# Side-chain substitutions in an antibody Fv modelled against a Burkholderia acyl carrier protein

The surface covered by the binder lay on an acyl carrier protein from Burkholderia. It comprised an acidic loop, a short helix and the turn into the following helix, together with a small nonpolar patch from later in the chain. The binder was an antibody Fv of 224 residues. All structures and changes in binding described here were predicted by computation, and none was observed experimentally.

Target sequence: MTHTIDITETIHNTCRSVLGIPDLQSDEDFFERGVSSLTIVELQIQIEQLVQRQVPTSKLMAAPTVQGWSQVYREAAAS

Starting design: VH: QVQLVQSGAEVKKPGASVKVSCKASGYNFLDFYIHWVRQAPGQGLEWIGKIFPLIDRKHFNQKFEDRATLTVDRSTSTVYMELSSLRSEDTAVYYCAKTQNNALDYWGQGTTVTVSS VL: DIQMTQSPSSLSASVGDRVTITCRTSGNPYGPLAWYQQKPGKAPKLLIYNADKLADAVPSRFSGSGSGTDYTLTISSLQPEDFATYYCQHNRRNLITFGGGTKVEIK

A model of the two together, with the target as the first chain:
């Protein structure tokens, strides 16, 4: 069995776990759920350890969904 | 306790602008969207737009995108909604509301805006 | 994007009746559907969030259900204070849409 890192699935699972929202959808705005800015930074730290990429926090704040974060992290790898 | 207090009633002529304030207290103002919703007399609820105060992130109902402006004064925990080029059909009660869990859990008392010649 | 159709637009009922209001969406809103109660001259009050979760301090006679494109608000035994207008609402992809409302009147 071959495993590859799915950036979207990794972000999604980390968000569900840290936020305690098992029904979180990938296009849900974190701020509409009431996720605090401190929690966003906590998520970023955990996700970056798992996906081995770093992005500016401001880019994550501007696209506050699992889908948005997935794109931000994918673009970081390309550059 | 969460509280959203809006500015008082306004009477405007067609073509003018109106600016309604919404002062928040009792929660972490910067971490929650404030939404604006209006209700014309005898009509249903109509979403205007939202602002996220921490980073000035904004989204609008397409119907209002070219006439509505949302701004924030972080020092006073206040959001402003400005609607320009007013018409008689803009006569409504305007509400601000706070989000939680994708829903609007606290609402301001409403601001009546009357547009008449 | 997603359009909401509430039915009925109005209904008459007696105290003690079971009341059911439906909200049909033009596409799958993917979960976050809310219900509000509004009395004349007052701001709306949140009743139900996330389709079936009761908001704080809302009486247990209110319940929400549904999935996909069909959602229901039920009042199991109508009380005098429940005569009001009810709205469904979704919040998805930076767009909020309300249903047209259902006015519940005294029979």
């Amino acid at each position: 069995m071959t495993h590859t890192i799915d950036i979207t699935e990794t972000i999604h699972n980390t968000c569900r776990s840290v936020l305690g929202i098992p029904d979180l959808q990938s296009d849900e705005d974190f701020f509409e759920r009431g996720v605090s800015s401190l929690t966003i930074v906590e998520l970023q730290i955990q996700i970056e350890q798992l996906v081995q990429r770093q992005v500016p926090t401001s880019k994550l704040m501007a696209a506050p969904t699992v889908q948005g974060w997935s794109q931000v992290y994918r673009e970081a790898a390309a550059s | 306790q969460v509280q959203l207090v809006q500015s008082g009633a306004e009477v405007k002529k067609p073509g003018a602008s109106v600016k309604v304030s919404c002062k928040a207290s009792g929660y972490n103002f910067l971490d929650f969207y404030i939404h604006w919703v209006r209700q014309a007399p005898g009509q249903g609820l109509e979403w205007i737009g939202k602002i996220f105060p921490l980073i000035d992130r904004k989204h609008f109902n397409q119907k209002f995108e070219d006439r509505a402006t949302l701004t924030v004064d972080r020092s006073t925990s206040t959001v402003y909604m400005e609607l320009s080029s007013l018409r008689s059909e803009d006569t409504a009660v305007y509400y601000c509301a706070k989000t939680q869990n994708n829903a609007l859990d606290y609402w301001g008392q409403g601001t009546t805006v009357t547009v008449s010649s | 994007d997603i359009q909401m159709t509430q039915s009925p637009s109005s209904l008459s009922a007696s105290v003690g009746d079971r009341v059911t209001i439906t909200c049909r969406t033009s596409g799958n809103p993917y979960g976050p559907l809310a219900w509000y109660q509004q009395k004349p001259g007052k701001a709306p009050k949140l009743l139900i969030y996330n389709a079936d979760k009761l908001a704080d301090a809302v009486p247990s006679r209110f319940s929400g259900s549904g999935s996909g494109t069909d959602y229901t608000l039920t009042i199991s035994s109508l009380q005098p204070e429940d005569f009001a207008t009810y709205y469904c609402q979704h919040n998805r992809r930076n767009l909020i849409t309300f249903g047209g409302g259902t006015k519940v009147e005294i029979k």

Residues are numbered sequentially along each chain, not by an antibody numbering scheme. Binder residues carry the prefix VH or VL, and residues without a prefix belong to the target.

In the starting model, target E32 was surrounded by VH Y33, H35, K50, T99, N101 and N102 and by VL N91. On the acidic loop, VL R93 paired with D27 and VH R57 with D29. Each round applied its substitutions to the running best, initially the starting design, and was judged against it.

## Round 1: VH F32E and VH F52R

The VH F32E and F52R variant looked, in the model, like a worse binder than the running best. In CDR-H1, VH F32 had rested against G34, whereas glutamate made no lasting contact. In CDR-H2, the new arginine stayed against F31 and added a hydrogen bond to the M61 backbone, but VH I55 lost M61, and VH R57 lost both its D29 salt bridge and P64. Either new charge may have been a poor substitute for an aromatic ring. Neither was kept.

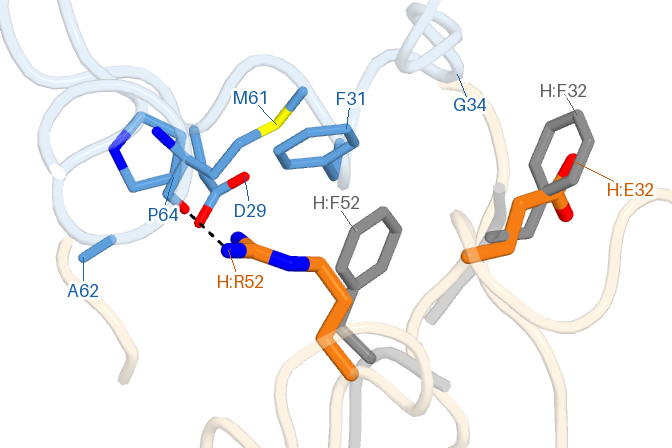
VH F52R and VH F32E near target D29, F31, G34, M61, A62 and P64, with old side chains in gray, new ones in orange and target residues in blue. Dashes in these pictures mark polar contacts in a single prediction; only those that persist from model to model count as bonds in the text.

## Round 2: VH Y33K

In silico, the affinity of the VH Y33K variant declined sharply relative to the running best. The tyrosine had hydrogen-bonded to D29 while lying against D29, F31 and E32. Lysine might seem suited to such acidic neighbours, but the variant could not be placed reliably on the target, so its contacts could not explain the result. The tyrosine stayed.

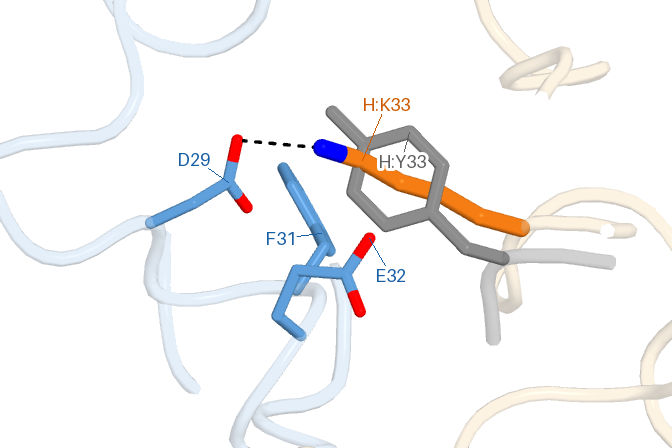
VH Y33K with target D29, F31 and E32.

## Round 3: VH T99P

VH T99P was introduced into CDR-H3, and the predicted outcome for binding was a steep decline. The threonine had lain against E32, hydrogen-bonding to its side chain and backbone. No trustworthy model of the complex emerged with proline, which restricts the backbone and lacks an amide hydrogen, and so may have distorted the base of the loop. It was discarded.

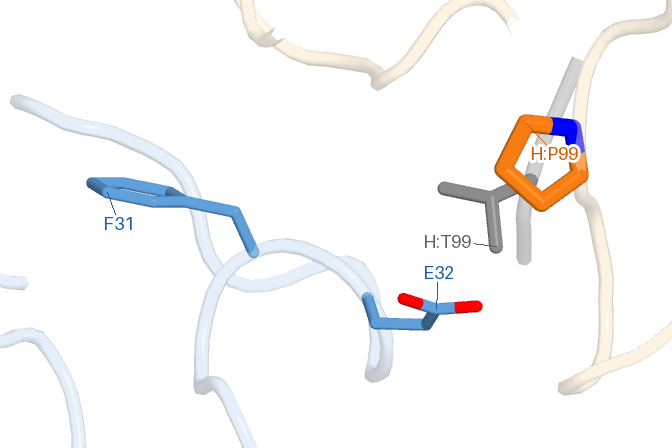
VH T99P with target F31 and E32.

## Round 4: VH D31E and VH T99V

Predicted affinity for the target after VH D31E and T99V was improved. At VH 31, the longer glutamate preserved the hydrogen bonds to the side chain and backbone of S37, and leaned against S37 instead of S36. A carboxylate generally suits the start of a helix, where backbone amides are exposed. VH V99, similar in shape to threonine, stayed against E32 without the hydrogen bonds, which suggested that they were dispensable. The gain could not be assigned to either substitution, and both entered the running best.

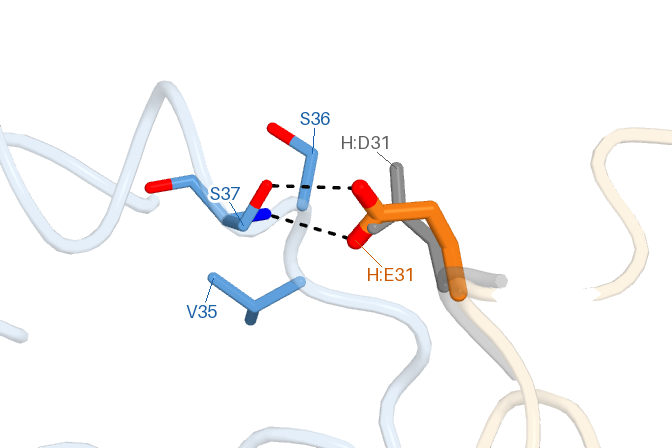
VH D31E with target V35, S36 and S37.

## Round 5: VH Y33F

VH Y33F was flagged for a large predicted loss of affinity. The ring still lay against D29, F31 and E32, and VH R57 gained contact with A62, but the hydrogen bond to D29 disappeared. Since only a hydroxyl had been removed, the likely cost was a partly covered carboxylate deprived of a donor. The substitution was rejected.

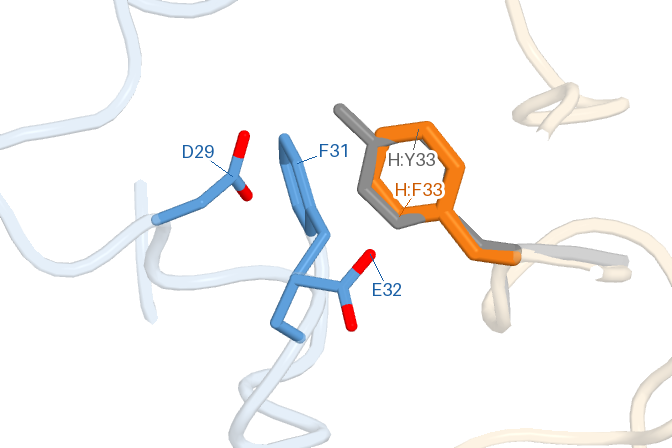
VH Y33F with target D29, F31 and E32.

## Round 6: VH Q100L

The VH Q100L variant was predicted to be a better binder than the running best. Glutamine at this CDR-H3 position had only grazed E32 and R33, and leucine brushed these and G34. Elsewhere, VL R93 lost its close packing against D27. These shifts hardly explained the gain, although leucine may have suited a site where glutamine had no hydrogen bond to the target. It was carried forward.

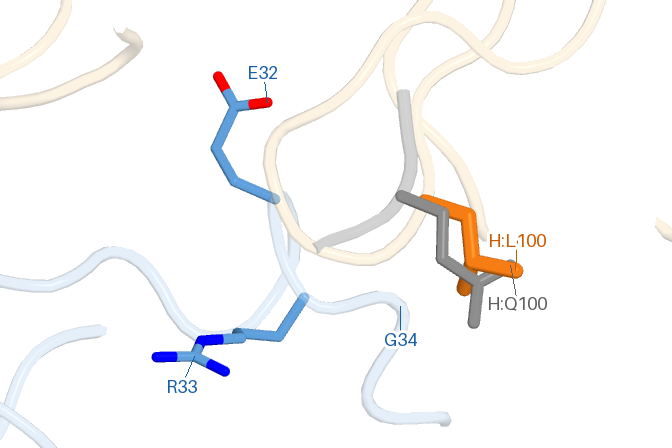
VH Q100L with target E32, R33 and G34.

## Round 7: VH K58I, VL P32S, VL D52N and VL I96M

With VH K58I and VL P32S, D52N and I96M, computed affinity improved over the running best. None of these positions held a persistent contact with the target before or after. However, VL R92 and R93 settled against D27, while VH N101 lost a backbone hydrogen bond to R33. The benefit was presumably indirect, perhaps through the positioning of CDR-L3, and could not be traced to any one substitution. All four were retained.

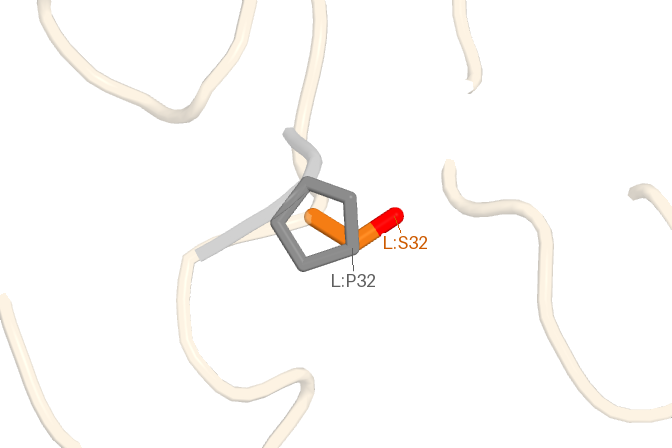
VL P32S, with no target residue near enough to be drawn.

## Round 8: VH Y33S

VH Y33S was made next, and the modelled outcome for binding was a decline. Serine gave up the tyrosine's bond to D29 and its ring contacts, but hydrogen-bonded to E32. VH K50 closed in on E32 and VH N101 regained its bond to R33, whereas VH R57 lost its bond to the A62 backbone. The loss was milder than with lysine or phenylalanine, possibly because a hydroxyl still met an acidic partner. Tyrosine, which offered both ring and hydroxyl, remained.

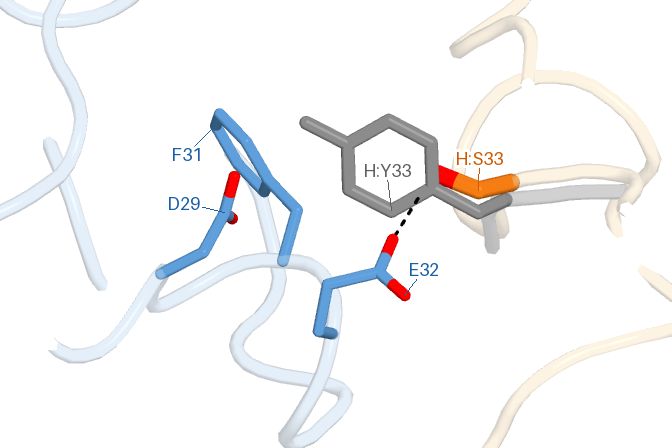
VH Y33S with target D29, F31 and E32.

## Round 9: VL Y30S and VL N91T

Expected affinity after VL Y30S and N91T was essentially unchanged. In CDR-L1, serine touched Q25 as the tyrosine had. In CDR-L3, threonine lost the asparagine's hydrogen bond to E32 and only skimmed that residue. Unless the effects cancelled, neither the ring nor this bond contributed much, perhaps because E32 had other donors. The pair was not adopted.

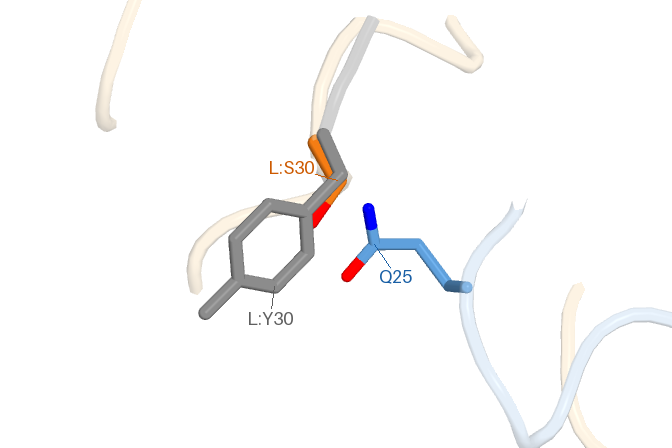
VL Y30S with target Q25.

## Round 10: VH F52W and VH L100F

VH F52W with L100F drew a flag for a large predicted loss of affinity. Tryptophan kept the contact with F31 and extended to M61, while VH F100 pressed against R33 and G34, which leucine had merely brushed. The added contact did not account for the loss, though one or both larger rings may have crowded the interface. Both were dropped.

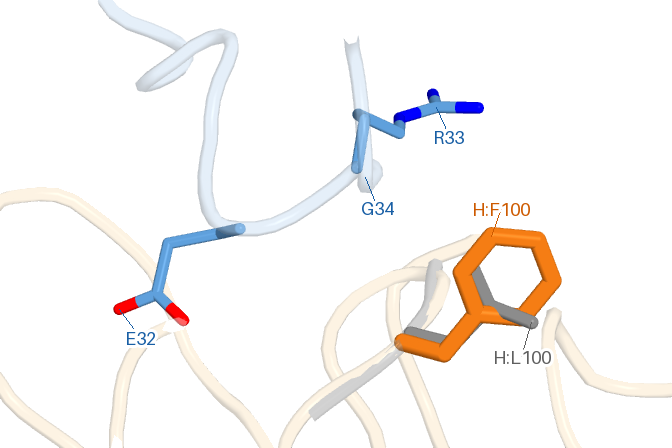
VH L100F with target E32, R33 and G34.

## Round 11: VL N91H

The VL N91H variant appeared in the model to be a worse binder than the running best. Histidine preserved the hydrogen bond to E32 and also lay against it. As the smaller threonine had been tolerated in round 9, bulk in the crowded pocket around E32 was a plausible cause. Asparagine was kept.

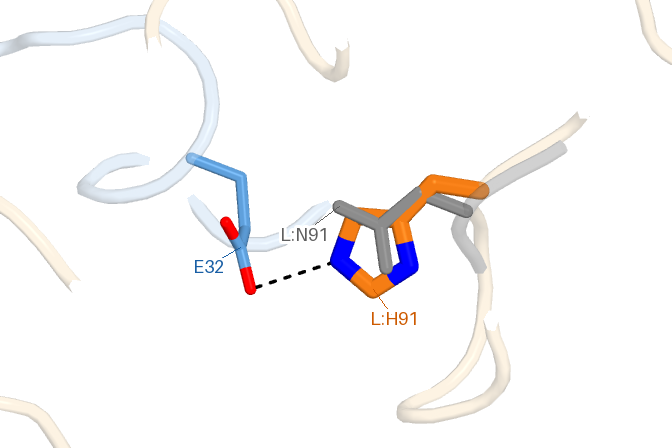
VL N91H with target E32.

## Round 12: VH R57L

In silico, the affinity of the VH R57L variant was on par with the running best. Leucine surrendered the salt bridge to D29 and the hydrogen bond to the A62 backbone, keeping only the contact with P64. Nonpolar contact with the proline may therefore have been the useful part of the arginine's role, its polar bonds perhaps being offset by the cost of shedding water. The running best was unchanged.

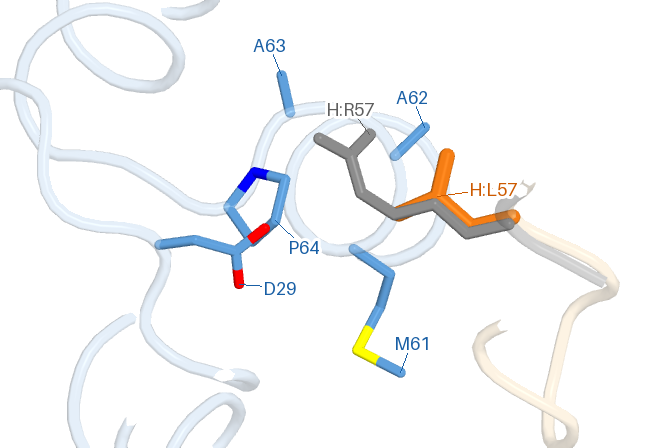
VH R57L with target D29, M61, A62, A63 and P64.

## Round 13: VH F32S, VL N50F, VL R92Y and VL N94T

VH F32S was combined with VL N50F, R92Y and N94T, and the predicted outcome was a severe decline in binding. VH S32 lost the contact with G34, and VL Y92 only grazed D27, with which the arginine had formed a salt bridge. VL T94 lost a faint contact with D29, and VH I55 left M61. VL F50 sat more firmly against R33 than asparagine had. The lost ring and charge pair were plausible causes, but neither was isolated, and the set was rejected.

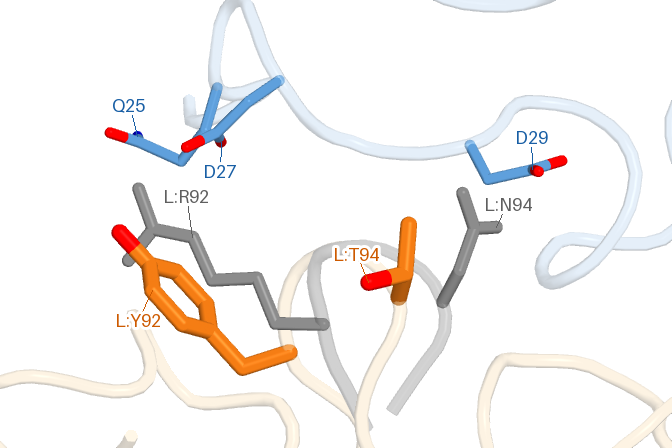
VL R92Y and VL N94T with target Q25, D27 and D29.

## Round 14: VH E31S

Predicted affinity for the target after VH E31S was reduced. Serine lost all of the glutamate's interactions with S37 and retained only a glancing contact with V35, while VL R92 eased away from D27. Aspartate and glutamate had both bonded to S37, so serine probably lacked the reach or charge to do so. Glutamate stayed.

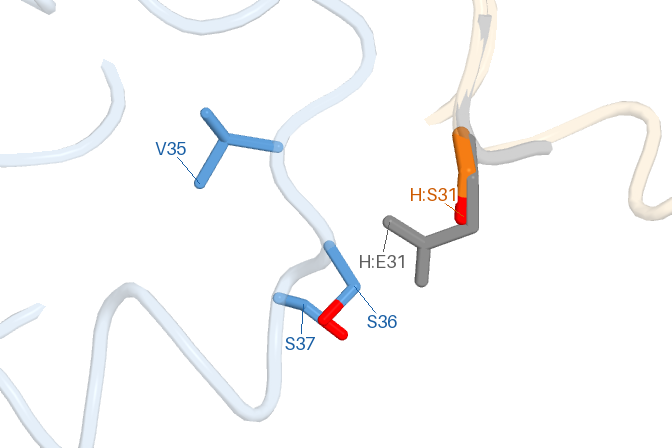
VH E31S with target V35, S36 and S37.

## Round 15: VH R57K and VL N94S

VH R57K with VL N94S was flagged for a predicted loss of affinity. Lysine kept the bond to the A62 backbone but lost the D29 salt bridge and the contact with P64. VL S94 no longer brushed D29, and VL R92 packed less closely against D27. Because leucine had managed without the salt bridge, losing P64 seemed the likelier cost at VH 57, although the VL substitution could also have been responsible. Neither was kept.

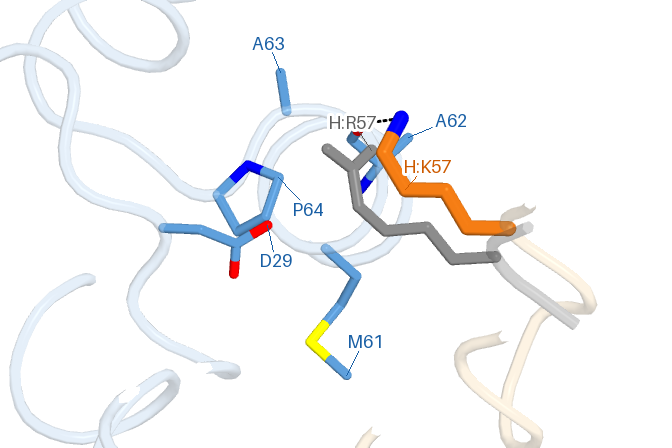
VH R57K with target D29, M61, A62, A63 and P64.

## Round 16: VH N102M and VL R93E

The VH N102M and VL R93E variant was modelled as a worse binder than the running best. Methionine maintained the backbone hydrogen bond to E32 and lay against E32 and R33, but forfeited the asparagine's bond to E28. VL E93 replaced a salt bridge with a negative charge beside D27, and VL R92 also loosened there. Repulsion and the missing donor may both have contributed, and the pair was discarded.

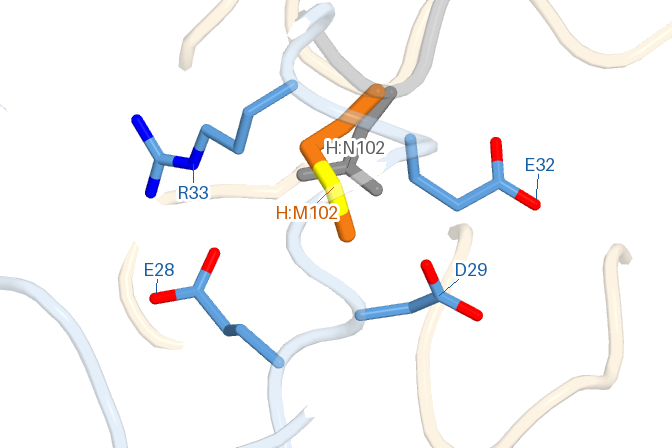
VH N102M with target E28, D29, E32 and R33.

## Round 17: VH F32S and VH Y33F

With VH F32S and Y33F, computed affinity fell far below that of the running best. The contact with G34 and the hydrogen bond to D29 both vanished, although VH F33 kept its ring contacts. VH R57 also lost its bond to A62. Since VH Y33F alone had produced a large predicted loss, this round revealed little about VH F32S. Both were rejected.

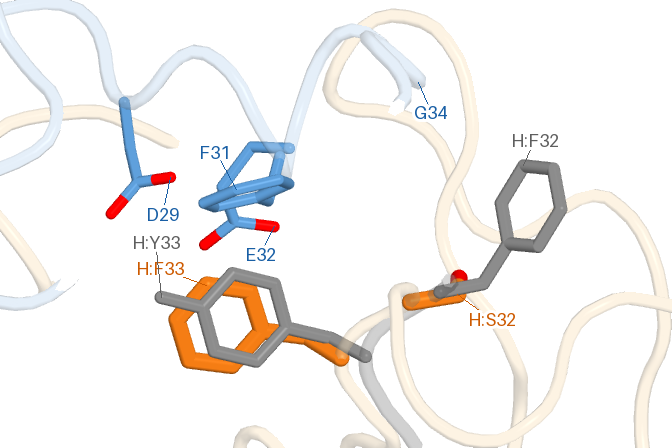
VH Y33F and VH F32S with target D29, F31, E32 and G34.

## Round 18: VH R57Y and VH N101Y

VH R57Y and N101Y were introduced, and the predicted outcome for binding was a decline. VH Y57 only skimmed D29 and A62 and, like lysine, lost P64. VH Y101 preserved the backbone hydrogen bond to E32, which needs no particular side chain, but its neighbour VH N102 lost the bond to E28, and VL R92 drew back from D27. Either ring could have unsettled the interface, and neither was adopted.

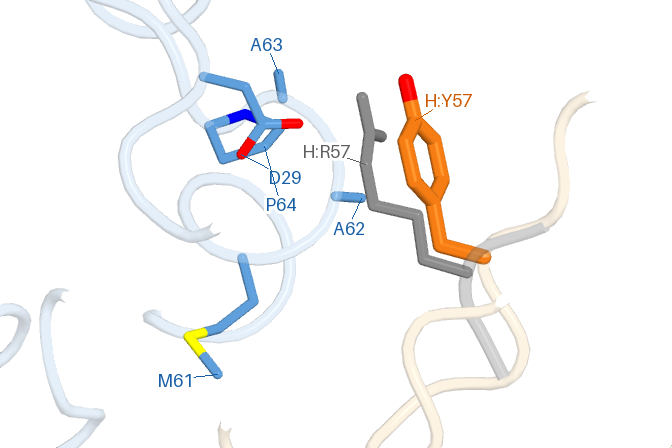
VH R57Y with target D29, M61, A62, A63 and P64.

## The final design

The best design overall was that of round 7, carrying VH D31E, K58I, T99V and Q100L with VL P32S, D52N and I96M. It was predicted to bind far better than the starting design, and its interface was modelled with confidence.

Final design: VH: QVQLVQSGAEVKKPGASVKVSCKASGYNFLEFYIHWVRQAPGQGLEWIGKIFPLIDRIHFNQKFEDRATLTVDRSTSTVYMELSSLRSEDTAVYYCAKVLNNALDYWGQGTTVTVSS VL: DIQMTQSPSSLSASVGDRVTITCRTSGNPYGSLAWYQQKPGKAPKLLIYNANKLADAVPSRFSGSGSGTDYTLTISSLQPEDFATYYCQHNRRNLMTFGGGTKVEIK

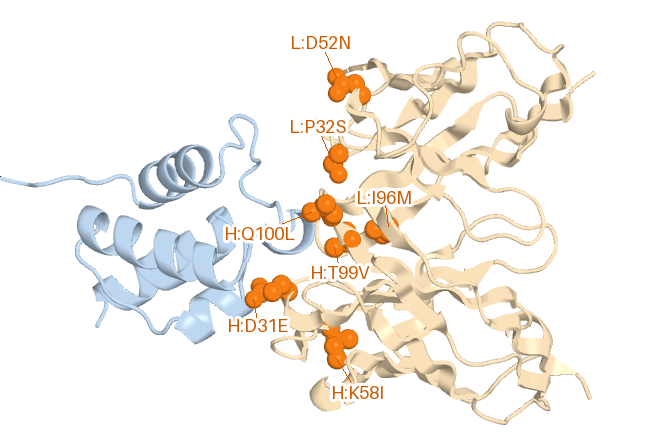
The whole final complex, with the target in pale blue, the binder in pale orange and side chains that differ from the start as orange spheres.

## What the target wants from a binder

The predictions favored donors and positive charges facing the acidic stretch from D27 to E32. The clearest preference was for tyrosine at VH 33, with its ring against F31 and E32 and its hydroxyl directed to D29. E32 was also held by VH H35 and K50, which were never varied, by VL N91, and by the backbone of VH N101 and N102. The favored design further placed VH N102 at E28 and VL R92 and R93 at D27, although these were only varied alongside other positions.

Around this polar centre, the predictions favored an acidic side chain at VH 31 for S37, valine at VH 99 as paired with VH E31, and leucine at VH 100. At VH 57, arginine and leucine served equally, and both reached P64. Phenylalanines at VH 32 and 52 covered G34 and F31, and every variant that replaced either fared worse, though always with other substitutions present.

The predictions argued against replacing VH Y33, shortening VH E31 to serine, and placing proline at VH 99 or histidine at VL 91. Less directly, they disfavored negative charge beside D27 and the combination of larger rings at VH 52 and 100, where more contact did not bring better predicted binding.